User: A loop glutamate stands out on this cation transporter from Salicibibacter, ringed by an antibody's CDR-H2. What happens as the antibody is mutated?

Target: MKKIVFEIHPLTCVGCAKKIEDRFYEQSGILAINVYGQLGKILVRYDGSEINIEQLETILAELDYPIISKTTA

Starting antibody: VH: EVQLVESGGGVVQPGGSLRLSCAASGFTFSKFFMSWIRQAPGKGLEWVSGITKSGRSTYYRDSVKGRFTISRDNSRKTLYLQMNSLRAEDTAVYYCARLRRGSDSSPTDSYWGQGTTVTVSS VL: DIVMTQTPLSLPVTPGEPASISCRSNQDLSEDGFPPELEWYLQKPGQSPRLLIYKVSNRASGVPDRFSGSGAGTDFTLRISRVEAEDVGVYYCMQSNDLPYTFGQGTKVDIK

Computed backbone of the complex, before any changes:
Amino acid sequence: MKKIVFEIHPLTCVGCAKKIEDRFYEQSGILAINVYGQLGKILVRYDGSEINIEQLETILAELDYPIISKTTA
Amino acid sequence: EVQLVESGGGVVQPGGSLRLSCAASGFTFSKFFMSWIRQAPGKGLEWVSGITKSGRSTYYRDSVKGRFTISRDNSRKTLYLQMNSLRAEDTAVYYCARLRRGSDSSPTDSYWGQGTTVTVSS
Amino acid sequence: DIVMTQTPLSLPVTPGEPASISCRSNQDLSEDGFPPELEWYLQKPGQSPRLLIYKVSNRASGVPDRFSGSGAGTDFTLRISRVEAEDVGVYYCMQSNDLPYTFGQGTKVDIK
């Protein structure tokens, strides 16, 4: 299991965090996702053999959430 | 309603094999990570194995690696645990579980079956 | 593996009294400001475990407000403000920060 924290701009809309979570959970290999919308932080716990960081970044790009920074743990 | 029903427990001699099954209903089985948790008589809970929703990645506690194999059949909504080379310390009630997955926007619950008993004795 | 240690292992109580259970991990469970994936379960006699608390302090659906969770880092506490007879059973903390997921040893809460 691998972990990554993405920073995006803080979320201001109701239900945006749920949309992000639902979209990630559609993918294979997502074990957990936590969206701190007020802080603009997203923690993803994932299986690196089923999904890679580029695919995770693509999800956020498709939802139009530009990534400010990322931190692997 | 979410239901998980385990079966396949029984009494076996050391070195024997059993295959546990867990029938799932009331949710989209293919969307969830699934786990086996066991509880030896008079003892605490021990997570044993887990499997990703696709079934491609499997996880095991060290004490069962190489002896136990978790699998799933998403079309039949069934989780399996093949247990080989059984030892006395594997004696336990085995629970099928859909443990809570991380979500900040929607609370989720943890769902457990009623368990199936495995007894390994000579 | 992350080791979860519960104290006490046995907790006799009188109905109406508060109860407190400690859970300590051998590793910091915080992740860059996110709450740890630290849960509390109750296993009543003859039943499967039920989720009480998730992410340290959030009550699961249908859990009475006399149950509360707190803690950070390596130290976590479950509190019952006024124990009732139906609260008898074994309480477990569990971490799901990392695989393998691990439980504490359990705390048996029983009426004196």

Reply: All structures and effects here come from computation, with no experiment behind them. Numbering runs sequentially along each chain. Antibody residues are marked VH or VL; the rest, including that glutamate, Glu50, are the target's.

User: What does VH D104R/VL N97L do?

Reply: VH Asp104 grazes Glu21, Asn34 and Tyr36, while VL Asn97 packs against Arg45 and hydrogen-bonds to it through its backbone. The mutant ranks far lower than the start. No reliable binding arrangement emerges, leaving the cause unclear.

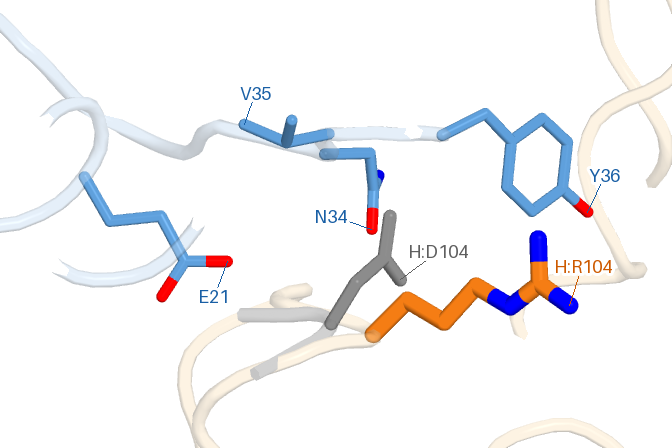
VH D104R near Glu21, Asn34 and Tyr36, with the old side chain gray, the new orange and target residues blue. Here and below, any dashes link polar atoms that lie close in one sampled model; some don't hold up in repeat predictions, and the text doesn't count them.

User: And VH R56T/VL F34Q?

Reply: VH Arg56 salt-bridges Glu50 and hydrogen-bonds to Ser28; VL Phe34 lies across strand residues including Val5, Tyr36 and Leu43. The modelled interface improves, making this the best design so far. VH Thr56 hydrogen-bonds to Glu50, and VL Gln34 packs only against Tyr36. New links, VL Glu37 to Arg45 and VL Lys55 to Tyr36, may outweigh the lost packing.

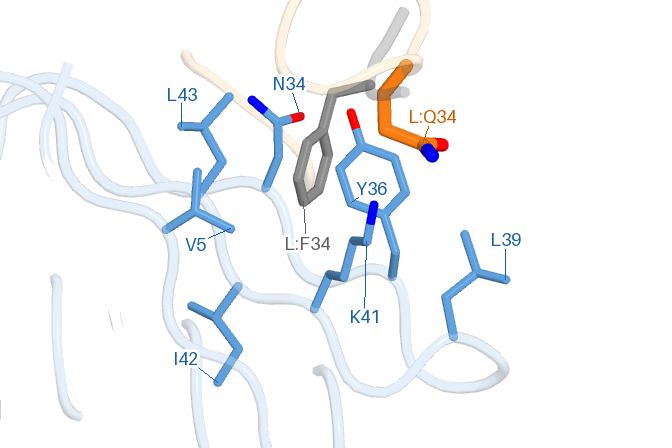
VL F34Q beside Val5, Tyr36 and Leu43.

User: Building on that, VH S54G/R101K?

Reply: VH Ser54 hydrogen-bonds to Glu50, and VH Arg101 rests against Tyr25. The predicted loss is large. The complex cannot be modelled reliably; the missing hydroxyl or guanidinium could be responsible.

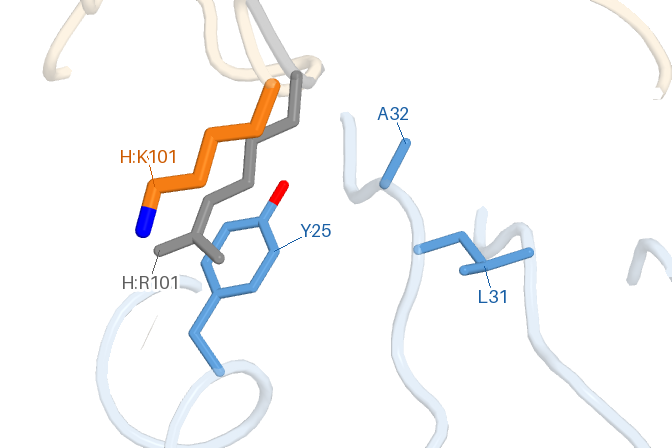
VH R101K near Tyr25, Leu31 and Ala32.

User: What about VH T56K/VL L99I?

Reply: VH Thr56 bonds to Glu50, and VL Leu99 packs against Met1. This pair is predicted to strengthen binding and is carried forward. VH Lys56 lies against Glu50, while VL Ile99 only brushes Met1 and Leu31. Positive charge beside the acidic loop may help, though neither mutation is isolated.

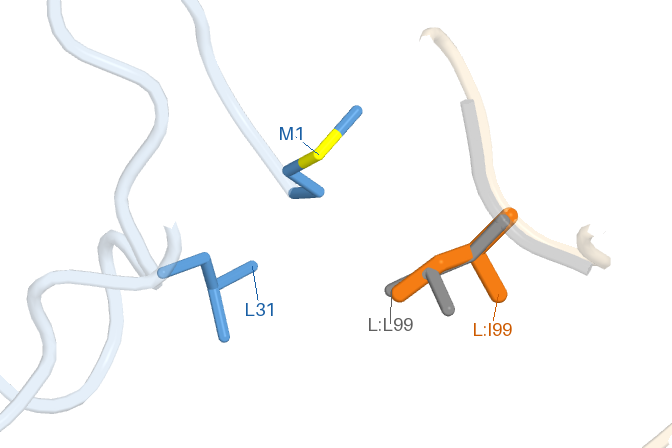
VL L99I beside Met1 and Leu31.

User: VH K53Q alone?

Reply: VH Lys53 hydrogen-bonds to the backbone of Tyr25, Glu26 and Gln27. The mutant ranks higher and becomes the best design so far. VH Gln53 packs against Ser28 and bonds to the backbone of Gly29 and Ile30, and VH Ser54 gains bonds to Ser28. The amide, both donor and acceptor, probably fits this loop more closely.

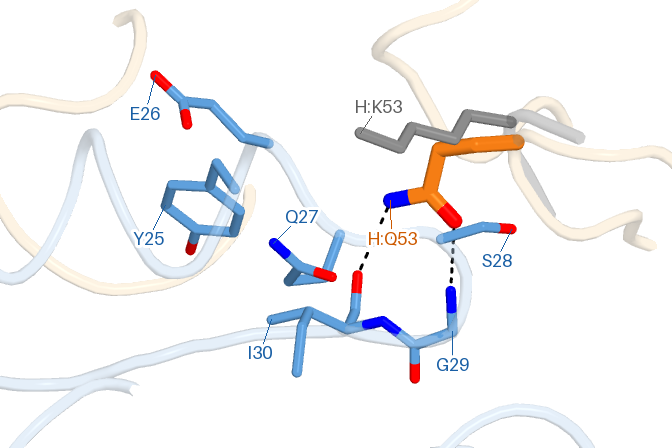
VH K53Q along the stretch from Tyr25 to Ile30.

User: How does VL E37L/D98H fare?

Reply: VL Glu37 salt-bridges Arg45 and bonds to Asn34; VL Asp98 salt-bridges Lys3. The modelled interface deteriorates sharply. Both replacements make only glancing contact, so these basic strands probably need acidic partners.

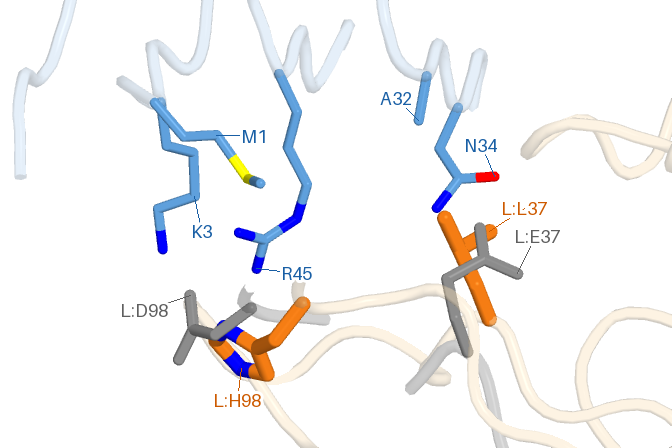
VL E37L/D98H near Lys3, Asn34 and Arg45.

User: And VH S54D/G102V?

Reply: VH Ser54 bonds to Ser28 and Glu50, while VH Gly102 skims Tyr25 and Ala32 through Asn34. The result is a predicted loss. VH Val102 gains contacts with Tyr25 and Ala32, but VH Arg101 loses its own there. VH Asp54 keeps Ser28 yet sits close to Glu50, which likely repels it.

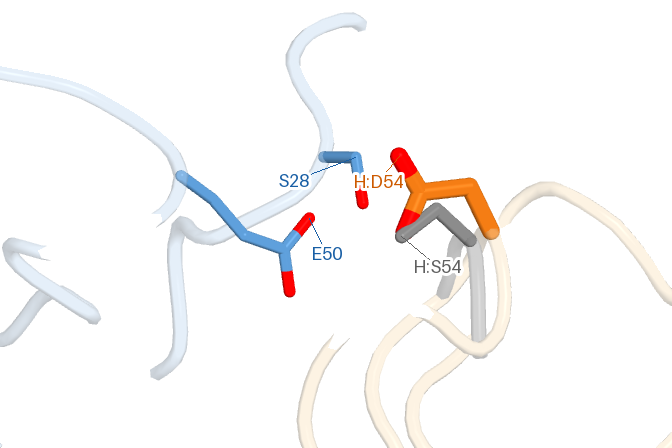
VH S54D beside Ser28 and Glu50.

User: What of VH G102T/S105G?

Reply: VH Gly102 makes little contact, and VH Ser105 hydrogen-bonds to Glu21. This ranks far lower. VH Thr102 adds little, VH Gly105 holds Glu21 by its backbone, and VH Arg101 again loses contacts, perhaps because the loop changes shape.

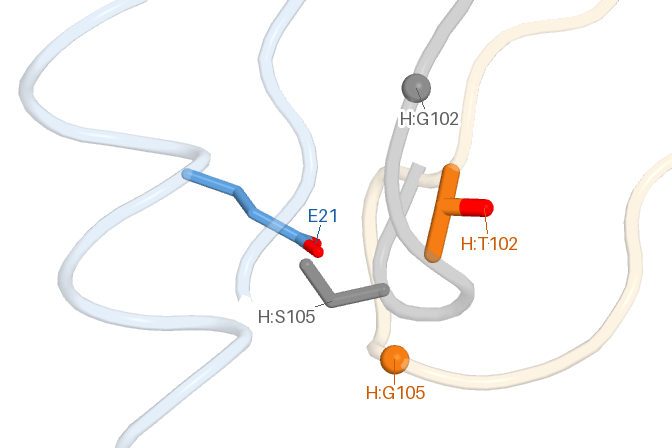
VH G102T/S105G near Glu21, with the old binder laid onto the new pose.

User: VH T52S/S105F?

Reply: VH Thr52 both packs against and bonds to Glu50; VH Ser105 bonds to Glu21. The pair is predicted to weaken binding greatly. VH Ser52 keeps only the bond, and VH Phe105 trades Glu21 for packing against Ala17 and Lys18, apparently without making up the difference.

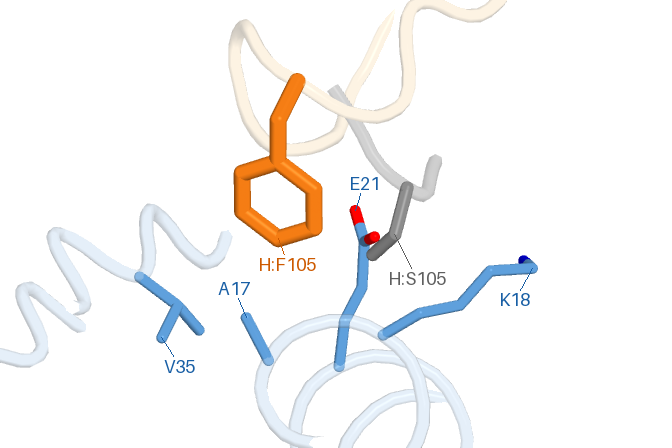
VH S105F near Ala17, Lys18 and Glu21, with the old binder laid onto the new pose.

User: How about VH Y59S/S103T?

Reply: VH Tyr59 hydrogen-bonds to Asp47, and VH Ser103 bonds to Glu21 and the Ile33–Val35 strand. The modelled interface deteriorates. VH Ser59 seems too short to reach the target. VH Thr103 keeps only the Val35 bond, its methyl possibly crowding the site.

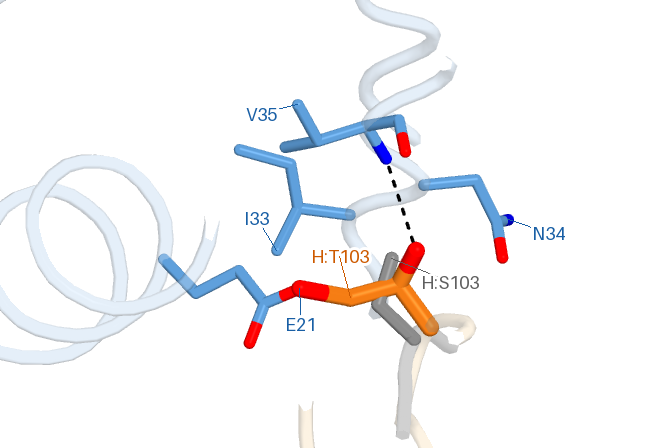
VH S103T beside Glu21 and Ile33–Val35.

User: And VH S106Y/VL N97Y?

Reply: VH Ser106 grazes Glu21, and the VL Asn97 backbone bonds to Lys3. A large predicted loss follows. The tyrosines add contacts, VH with Glu21 and Tyr25, VL with Lys3, but links including the VL Glu31–Arg45 salt bridge disappear. Their bulk may displace neighbours.

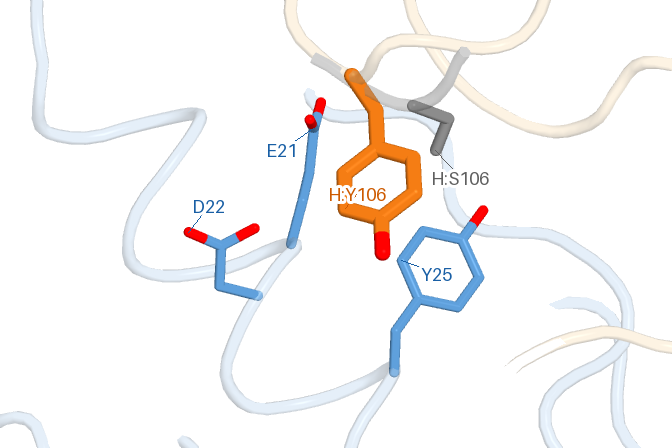
VH S106Y near Glu21, Asp22 and Tyr25.

User: What does VL E37D do?

Reply: VL Glu37 engages Asn34 and Arg45. The ranking is essentially unchanged, so glutamate stays. Aspartate drops the Asn34 bond but keeps the Arg45 salt bridge, suggesting that charge matters more than length.

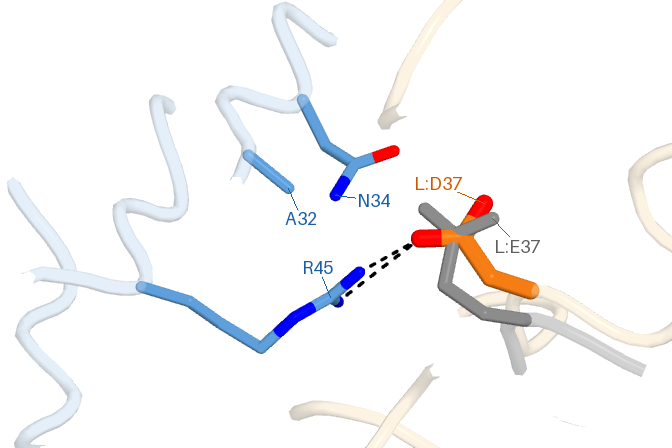
VL E37D near Ala32, Asn34 and Arg45.

User: And VH T52R?

Reply: VH Thr52 sits against Glu50, hydrogen-bonded to it. The mutant ranks far lower, with no dependable model of the complex. Despite its complementary charge, arginine is probably too large here.

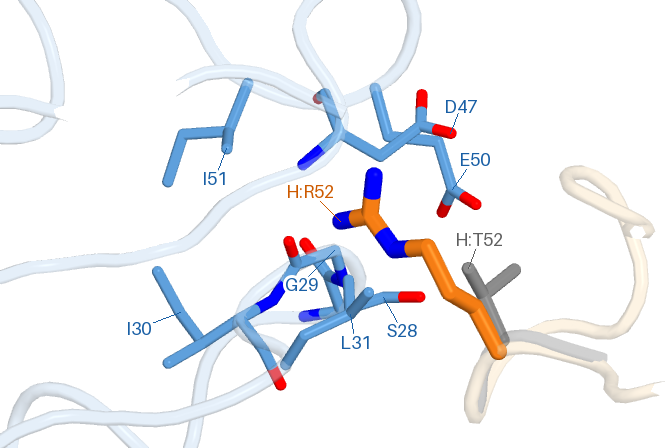
VH T52R near Ser28, Asp47 and Glu50, with the mutant laid onto the earlier design's pose.

User: What happens with VH S54Y/S105K?

Reply: VH Ser54 bonds to Ser28 and Glu50, VH Ser105 to Glu21. The modelled interface deteriorates badly. The antibody shifts: VH Tyr54 meets Asp22, Tyr25 and Glu26, the VH Lys105 backbone bonds to Asn34, and VH Thr52 loses Glu50. The larger side chains seem not to fit the earlier arrangement.

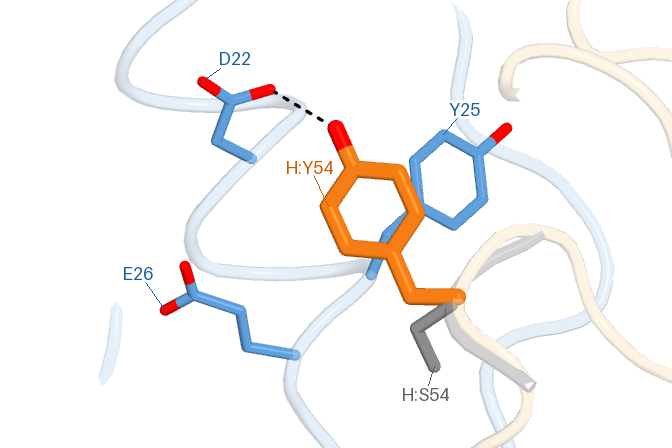
VH S54Y near Asp22, Tyr25 and Glu26, with the old binder laid onto the new pose.

User: VH S54G/G102W?

Reply: VH Ser54 links Ser28 and Glu50, while VH Gly102 only skims the surface. Predicted binding weakens greatly. VH Gly54 keeps just its backbone bond to Ser28. VH Trp102 packs against Ala32 and Asn34, possibly at the expense of VH Arg101, which loses contacts.

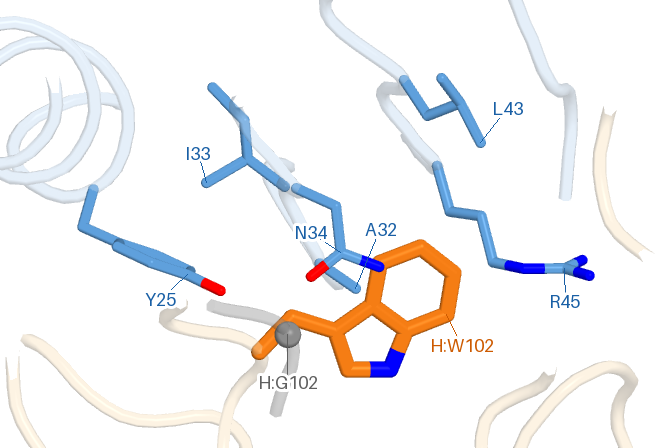
VH G102W near Tyr25, Ala32 and Asn34.

User: How does VL D32G/P35I compare?

Reply: VL Asp32 salt-bridges Lys41 and packs against Val5; VL Pro35 brushes Tyr36. It ranks far lower. VL Ile35 engages Tyr36, but VL Gly32 holds nothing steadily, and VL Glu31 loses Arg45. Lost charge pairing is a plausible cause.

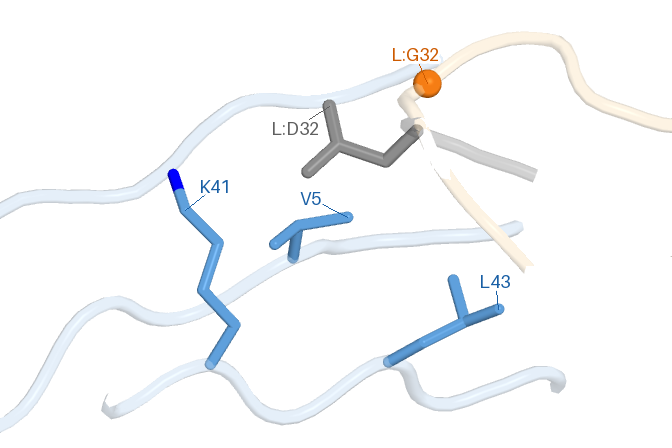
VL D32G near Val5, Lys41 and Leu43.

User: And VH Y59F/S103Q?

Reply: VH Tyr59 bonds to Asp47, and VH Ser103 to Glu21 and the strand edge. This gives a predicted loss. VH Phe59 merely packs against Asp47, and VH Gln103 retains only Asn34. Either missing hydroxyl could explain it.

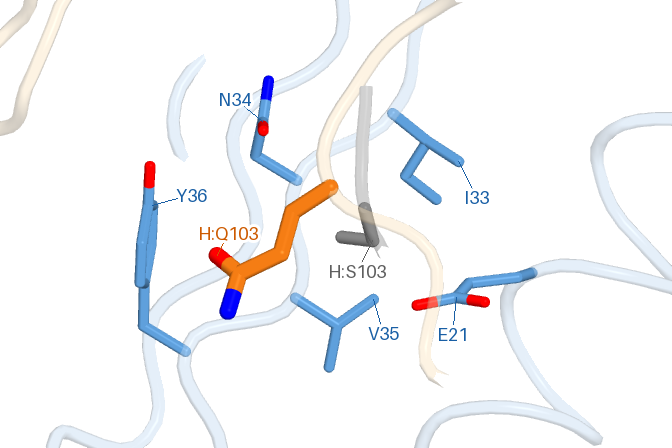
VH S103Q beside Glu21 and Ile33–Tyr36.

User: Which design is best overall, and what does this target want?

Reply: The design with VH K53Q/R56K and VL F34Q/L99I ranks far higher than the start, with a confidently modelled interface.

Final antibody: VH: EVQLVESGGGVVQPGGSLRLSCAASGFTFSKFFMSWIRQAPGKGLEWVSGITQSGKSTYYRDSVKGRFTISRDNSRKTLYLQMNSLRAEDTAVYYCARLRRGSDSSPTDSYWGQGTTVTVSS VL: DIVMTQTPLSLPVTPGEPASISCRSNQDLSEDGQPPELEWYLQKPGQSPRLLIYKVSNRASGVPDRFSGSGAGTDFTLRISRVEAEDVGVYYCMQSNDIPYTFGQGTKVDIK

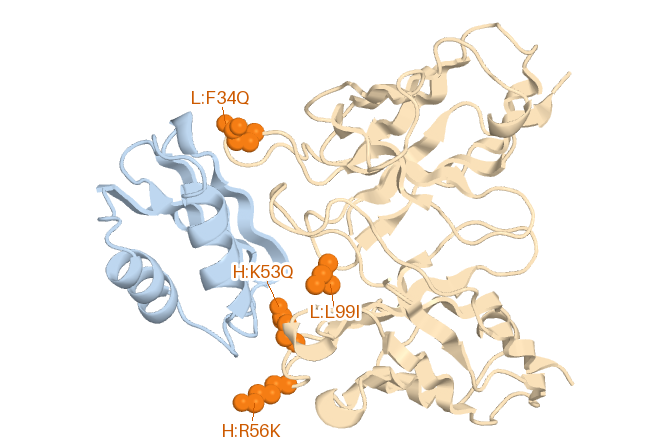
The whole final complex, target pale blue and antibody pale orange, with side chains changed from the start as orange spheres.

The predictions favor small hydroxyl residues around Glu50 (VH Thr52, Ser54 and Ser57), with VH Lys56 alongside, VH Tyr59 reaching Asp47 and VH Gln53 bonding to the loop backbone. In CDR-H3, they favor VH Arg101 against Tyr25, a compact VH Gly102, and VH Ser103 and Ser105 facing Glu21. The basic strands suit acids: VL Glu31 and Glu37 (or aspartate at 37) for Arg45, VL Asp32 for Lys41 and VL Asp98 for Lys3.

Most mutations come in pairs, so individual blame is uncertain. Still, the models argue against bulk at VH 52, 54 or 102, negative charge beside Glu50, and removing the hydroxyls or acids that anchor the interface.